Interviewer: The target is a Chitinophagaceae protein of the polyketide cyclase / dehydrase and lipid transport family.

Target sequence: MKTLLLVLNLSISINRSADDVYAYMANAENLPQWAAGLCTSIQRTNTANVWQINNGEARVRFVEKNKFRIVDHYVRAKPGEKEVYIPIRVIEHDDACEIVFTLFRLPGMTDEEFKKDMGNVQKDLDTIKAIMERKVN

Starting nanobody, numbered sequentially along the chain: EVQLLESGGGLVQPGGSLRLSCAASGRTISSLLVAWFRQAPGKERELVSEILTSGTIKYADSVKGRFTISRDNSKNTLYLQMNSLKPEDTAVYYCNALEVWGNKIYEYWGQGTLVTVSS

The predicted pose of the binder on its target:
């Protein structure tokens, strides 16, 4: 019997234009600012849209710049391993926008590990909001 | 700890120019999200211009085409070139910087420098 894995959409409203938020998030060099659970440092590779993270074997691949404000990326922890898909959308709403982050529960993940991932994503979204709105509390 | 020190304010006639400087210490200015704000008498502080770490530059509509933000990494200094000044530009101008890493955000303000545009 197959078990359907849990999928959550986490979102945040940002009082900043969708174009500005997209430009910030689509720049992979900004990952160490907001994606703390994933990335403490980032460097270019010889492959377009592929970045080395954490001075190690891990790689992040970003989708190409696009008109749909899609900021999907794929994380590969080690050579030969399957990429983990991280879907992100920036959705325009008047002069503001909404970020939607889709969090998949991976096979074999415990409830505690998934709960930790949820908390980390919420913290990342909160950080992007604070940066884009230039409000520090 | 980051410290910001503004200079270059003063009294200028309408149509004149001033260049504001903000010397940073404690961190390299290229690693900060930097901005100029201003506060006119009786008004709320407002964003004038900003540079993101990516190099993206934004201006308030009221200053577009007249003001230019820039930075000199070798001098660790942020600038605001203000041309075609109007009485409405009279305000205290503040340098602002955000230091962001690992979901932590630290905000720094300079002391402000007064710009007065009047006949």
């Amino acid at each position: 019997m197959k078990t359907l894995l849990l999928v959550l959409n986490l979102s945040i409203s940002i009082n900043r234009s969708a174009d500005d938020v997209y430009a910030y998030m689509a720049n992979a060099e900004n990952l160490p600012q907001w994606a703390a659970g994933l990335c403490t440092s980032i460097q270019r590779t010889n492959t377009a849209n592929v970045w080395q993270i954490n001075n190690g074997e891990a790689r992040v691949r970003f989708v190409e710049k696009n008109k749909f404000r899609i900021v999907d990326h794929y994380v590969r922890a080690k050579p030969g391993e399957k990429e983990v898909y991280i879907p992100i959308r920036v959705i325009e709403h008047d002069d503001a926008c909404e970020i939607v982050f889709t969090l998949f529960r991976l096979p074999g993940m415990t409830d505690e590990e998934f709960k930790k991932d949820m908390g980390n994503v919420q913290k990342d979204l909160d950080t992007i909001k604070a940066i884009m709105e230039r409000k520090v509390n | 700890e980051v410290q910001l020190l503004e200079s270059g304010g003063g009294l200028v006639q309408p149509g004149g120019s001033l260049r504001l400087s903000c010397a940073a210490s404690g961190r390299t200015i290229s690693s900060l999200l930097v901005a100029w704000f201003r506060q006119a008498p009786g008004k709320e502080r407002e964003l004038v211009s900003e540079i993101l770490t990516s190099g993206t530059i934004k201006y308030a509509d009221s200053v577009k085409g007249r003001f230019t933000i820039s930075r000199d990494n070798s001098k660790n200094t942020l600038y605001l070139q203000m041309n075609s000044l109007k009485p409405e530009d009279t305000a205290v101008y503040y340098c602002n910087a955000l230091e962001v890493w690992g979901n932590k955000i630290y905000e720094y303000w300079g002391q402000g420098t007064l710009v007065t545009v009047s006949s």

Designer: All structures and binding effects here are computed predictions, not measurements.

Interviewer: The first trial is E107R. What does the nanobody's Glu107 touch?

Designer: It sits in CDR3, against target Val136. The modelled interface deteriorates, and no reliable pose emerges. Reversing the charge near target Arg134 may introduce repulsion.

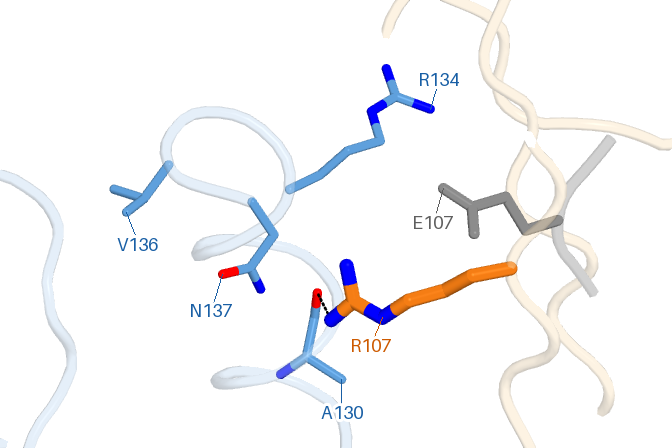
E107R near target Arg134 and Val136, with the old side chain gray, the new one orange and target residues blue. Here and below, any dashes link polar atoms that lie close in one sampled model; the text counts only contacts that most of the models share.

Interviewer: What about I105T, also in CDR3?

Designer: Ile105 rests on target Ala130 and Val136. With threonine the modelled interface deteriorates and the pose becomes uncertain. A smaller, polar side chain probably covers this hydrophobic patch poorly.

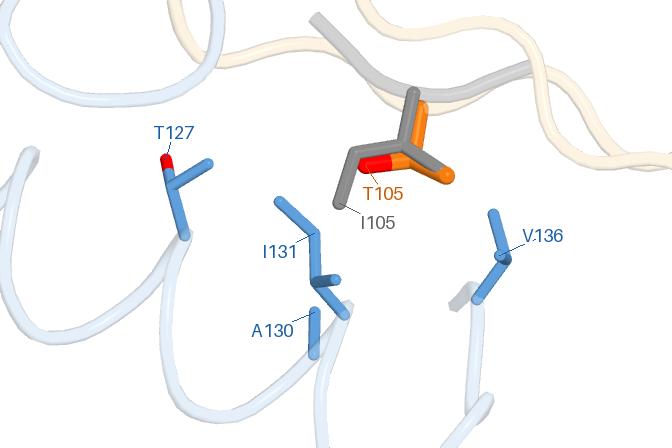
I105T, overlaid on the earlier pose, with target Ala130, Ile131 and Val136.

Interviewer: And T56S in CDR2?

Designer: Thr56 has no consistent target contact. The modelled interface improves, making this the reference. Serine has no steady partner either, so contacts don't explain the gain.

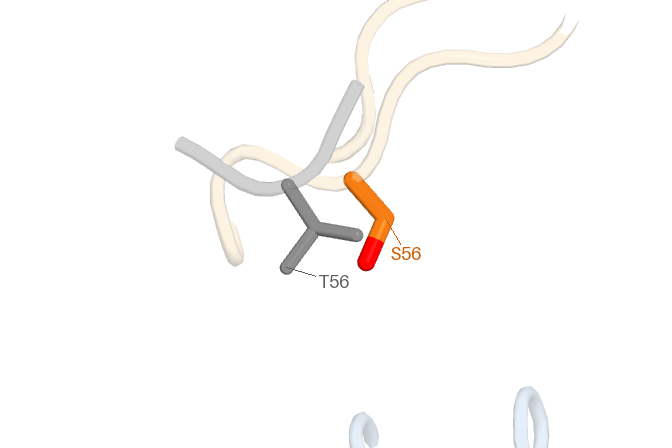
T56S, with no target residue close enough to draw.

Interviewer: What happens with N96Q+G102W?

Designer: Both are in CDR3. Asn96 hydrogen-bonds to target Arg134, and Gly102 pairs its backbone with that of target Pro32. The modelled interface deteriorates sharply, leaving no dependable pose. A longer amide might misplace the hydrogen bond, or tryptophan might crowd the loop.

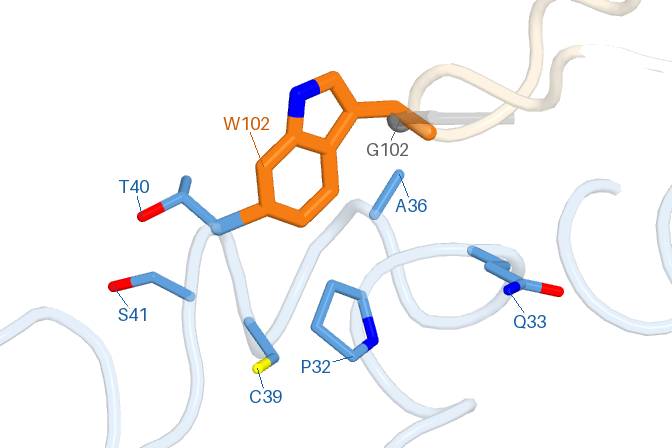
G102W near target Pro32, Gln33, Ala36 and Thr40.

Interviewer: How does T53L+N103E fare?

Designer: Thr53 in CDR2 grazes target Tyr24. Asn103 in CDR3 hydrogen-bonds to the backbone of target Gln33 and Trp34, bonds to Asp124 and Thr127, and lies against Ala36 and Lys123. The modelled interface is much worse, with no trustworthy placement. Glutamate would lose the amide's hydrogen-bond donor and bring negative charge near Asp124, though Leu53 may contribute too.

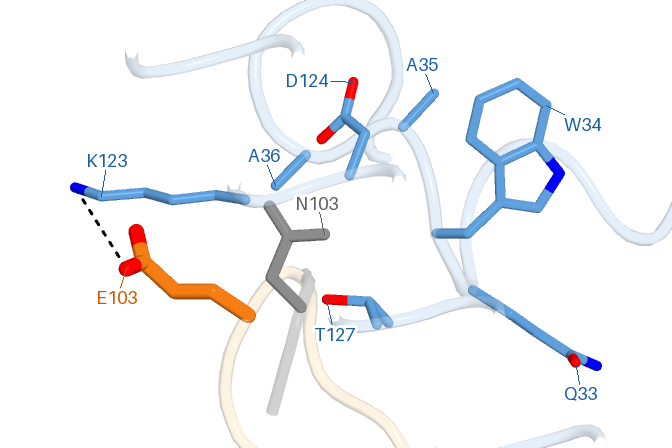
N103E among target Gln33, Trp34, Lys123, Asp124 and Thr127.

Interviewer: What does L33I+E107T do?

Designer: Leu33 in CDR1 only brushes target Ile131 and Arg134, while Glu107 meets Val136. The modelled interface deteriorates badly, and the pose is unresolved. Isoleucine's branching near the backbone may fit poorly, or losing glutamate may matter.

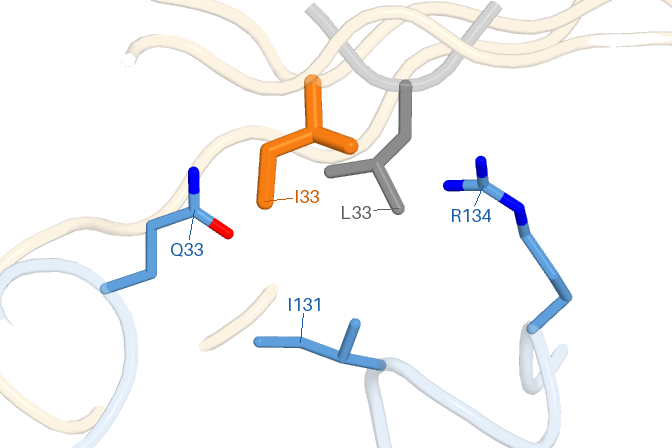
L33I beside target Gln33, Ile131 and Arg134.

Interviewer: And E50Q+I105F?

Designer: Glu50 in CDR2 forms salt bridges with target Arg16 and Arg134. Ile105 touches target Ala130, Ile131 and Val136. A steep deterioration of the modelled interface follows, without a credible pose. Glutamine removes the charge pairing with both arginines, and phenylalanine may be too bulky, but their effects can't be separated.

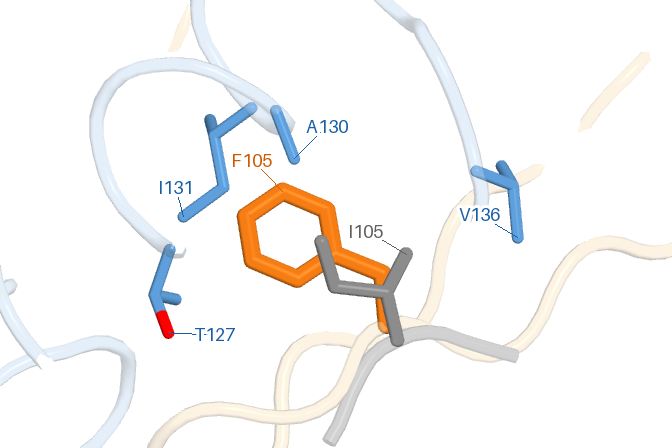
I105F, overlaid on the earlier pose, with target Ala130, Ile131 and Val136.

Interviewer: What comes of N96L+E107G?

Designer: Asn96 supplies its hydrogen bond to target Arg134, and Glu107 its contact with Val136. The modelled interface deteriorates greatly, and the nanobody has no settled position. Leucine's side chain cannot hydrogen-bond and glycine has none to pack, so either could be responsible.

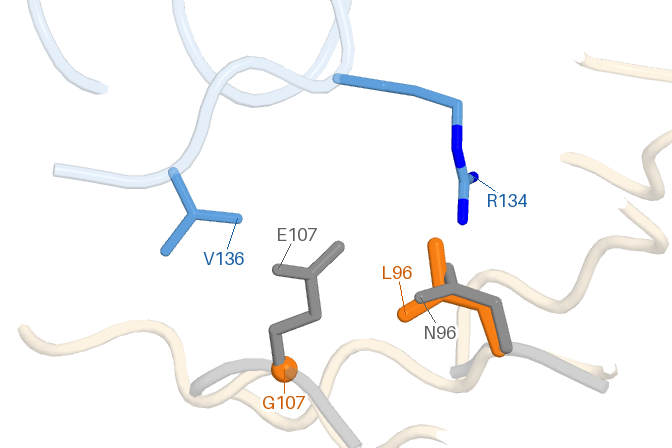
N96L+E107G, overlaid on the earlier pose, with target Arg134 and Val136.

Interviewer: How about L33F+K58R?

Designer: Leu33 lightly touches target Ile131 and Arg134, and Lys58 in CDR2 forms a salt bridge with target Asp20. The modelled interface improves, and both mutations enter the reference.

Phe33 packs against target Tyr24, Gln33 and Ile131, and its backbone hydrogen-bonds to Arg134. Arg58 gives up the salt bridge and lies against target Arg16 despite their like charges. Nanobody Ala35 and Phe37 also gain contact with Arg134, and Leu52 with Arg16. The ring plausibly fills space that leucine left open, although neither mutation is tested alone.

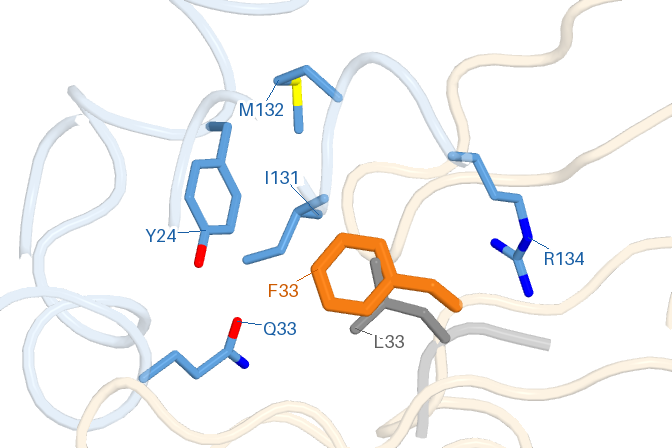
L33F among target Tyr24, Gln33, Ile131, Met132 and Arg134.

Interviewer: From there, what about F33L+R58T?

Designer: Phe33 and Arg58 make the contacts just described. The modelled interface deteriorates heavily, with no convincing pose. Leucine is tolerated in earlier references alongside Lys58, so losing the ring and the long side chain at 58 together may be the problem.

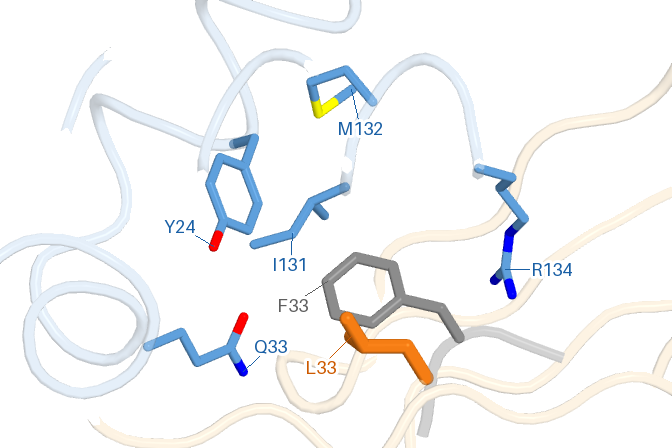
F33L near target Tyr24, Gln33 and Ile131.

Interviewer: And F33W+V34H in CDR1?

Designer: Phe33 sits against target Tyr24, Gln33 and Ile131, while Val34 hardly reaches Arg134. The result is a far poorer modelled interface and an uncertain pose. Tryptophan may overfill the site, or histidine may disturb the nanobody's core, where the residue at 34 probably points.

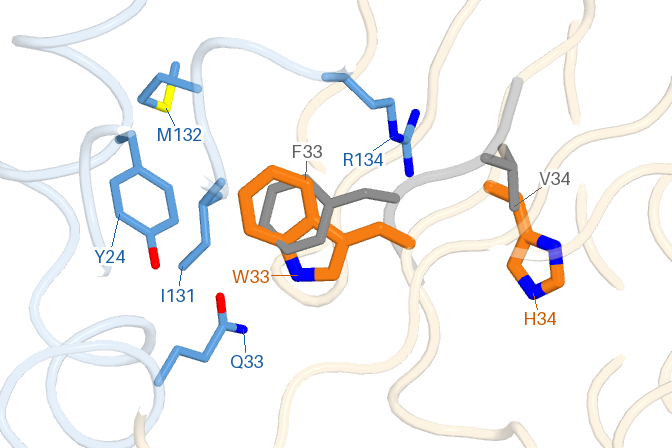
F33W+V34H near target Tyr24, Ile131 and Arg134.

Interviewer: What happens with F33T+L98I?

Designer: Phe33 has those same partners, and Leu98 in CDR3 leans on target Arg134. The modelled interface deteriorates markedly, yielding no reliable arrangement. Threonine likely cannot reach across the ring's site, and isoleucine may fit differently against the arginine.

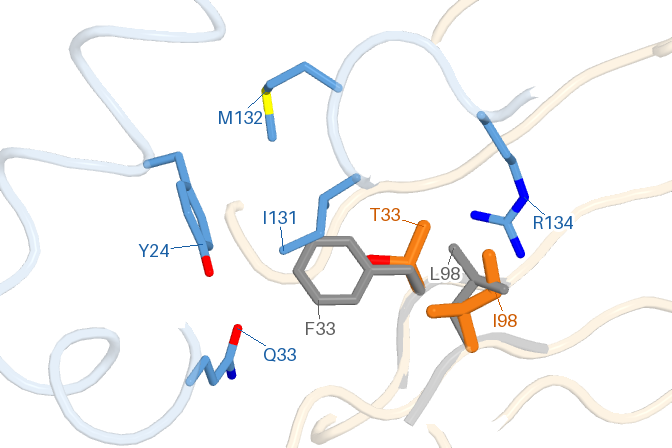
F33T+L98I, overlaid on the earlier pose, with target Tyr24, Ile131 and Arg134.

Interviewer: How does L52T+Y106T turn out?

Designer: Leu52 in CDR2 contacts target Arg16, Asp20 and Met132, whereas Tyr106 in CDR3 has no steady partner. The modelled interface improves, so this becomes the reference.

Thr52 just skims Arg16, and Thr106 makes no lasting contact. Nanobody Phe33 now reaches Met132, Thr53 hydrogen-bonds to target Asn30, and Arg58 approaches the like-charged Arg134. Phe33 and Ala35 lose their links to Arg134, and Ser56 loses a hydrogen bond to Asp20. A smaller residue at 52 may let its neighbours settle differently, but the contacts are a mixed trade.

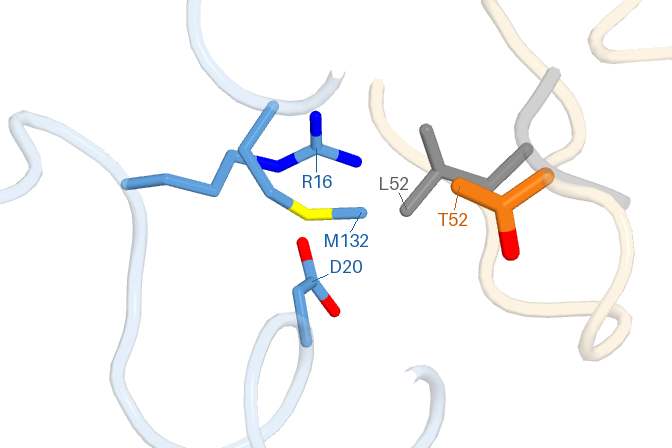
L52T near target Arg16, Asp20 and Met132.

Interviewer: What about T52L+G102L?

Designer: Thr52 has slight contact with target Arg16, and Gly102 makes backbone hydrogen bonds with target Pro32 and Gln33. The modelled interface deteriorates, so the reference stays.

Leu102 keeps those bonds and adds packing on target Ala36 and Thr40. Leu52 meets Arg16 and Met132. Phe33 regains its backbone bond to Arg134 but loses Met132, while Phe37 and Arg58 lose their contact with Arg134. Leu52 may compete with Phe33 for Met132, though Leu102 could also strain its loop.

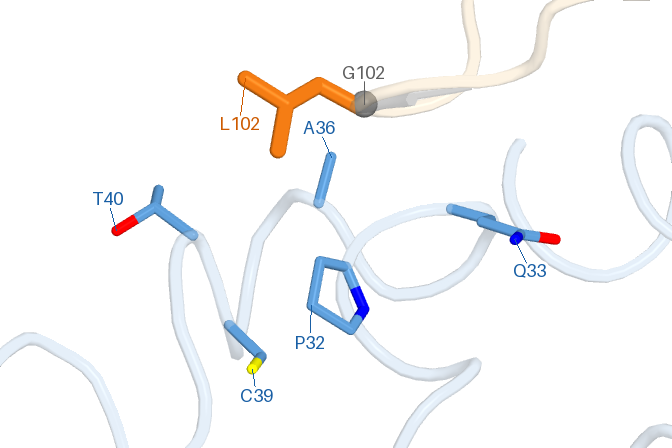
G102L beside target Pro32, Gln33, Ala36 and Thr40.

Interviewer: And S31K+W101R?

Designer: Ser31 in CDR1 grazes target Gln33. Trp101 in CDR3 lies against target Pro32 and Thr40 and hydrogen-bonds to the latter's backbone. The modelled interface improves, and both mutations are kept. Lys31 only brushes Gln33, and Arg101 makes faint contact with Pro32 and Gln33. Contacts don't explain the gain, but the tryptophan appears dispensable.

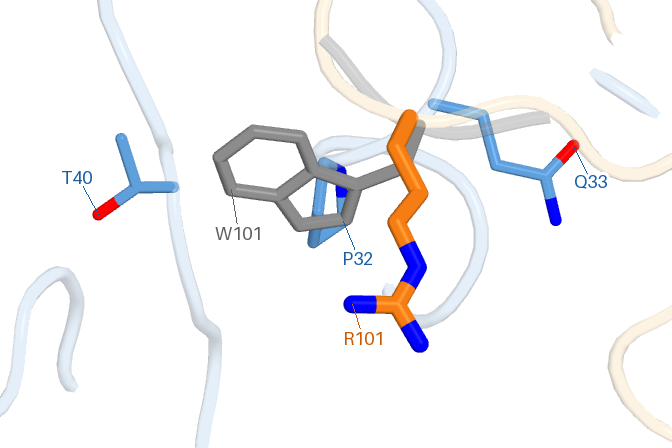
W101R near target Pro32, Gln33 and Thr40.

Interviewer: Which design is best overall?

Designer: That one, carrying S31K+L33F+L52T+T56S+K58R+W101R+Y106T. Its modelled interface is confidently predicted and far better than the starting one.

Final sequence: EVQLLESGGGLVQPGGSLRLSCAASGRTISKLFVAWFRQAPGKERELVSEITTSGSIRYADSVKGRFTISRDNSKNTLYLQMNSLKPEDTAVYYCNALEVRGNKITEYWGQGTLVTVSS

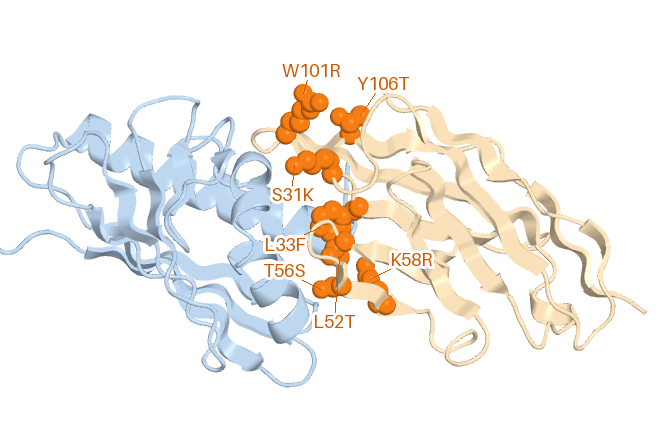
The final complex, with the target pale blue, the nanobody pale orange and side chains that differ from the start as orange spheres.

Interviewer: What does this target want from a binder?

Designer: The predictions favor hydrophobic packing on its helices: nanobody Phe33 against target Tyr24, Ile131 and Met132, Val100 against Gln33 and Ile131, and Ile105 against Ala130, Ile131 and Val136. They keep target Arg134 surrounded by an acid at 50, which also pairs with Arg16, an asparagine at 96, and packing from Phe37 and Leu98.

Polar anchors complete the modelled interface. Nanobody Thr53 hydrogen-bonds to target Asn27, Asn30 and Gln33, Gly102 to the Pro32 backbone, and Asn103 to Gln33, Trp34, Asp124 and Thr127.

The clearest things to avoid are arginine at 107 and threonine at 105, each unfavorable alone. Paired mutations also suggest, less firmly, keeping the charge at 50, both asparagines, phenylalanine at 33, a long basic residue at 58 and small residues at 52 and 102.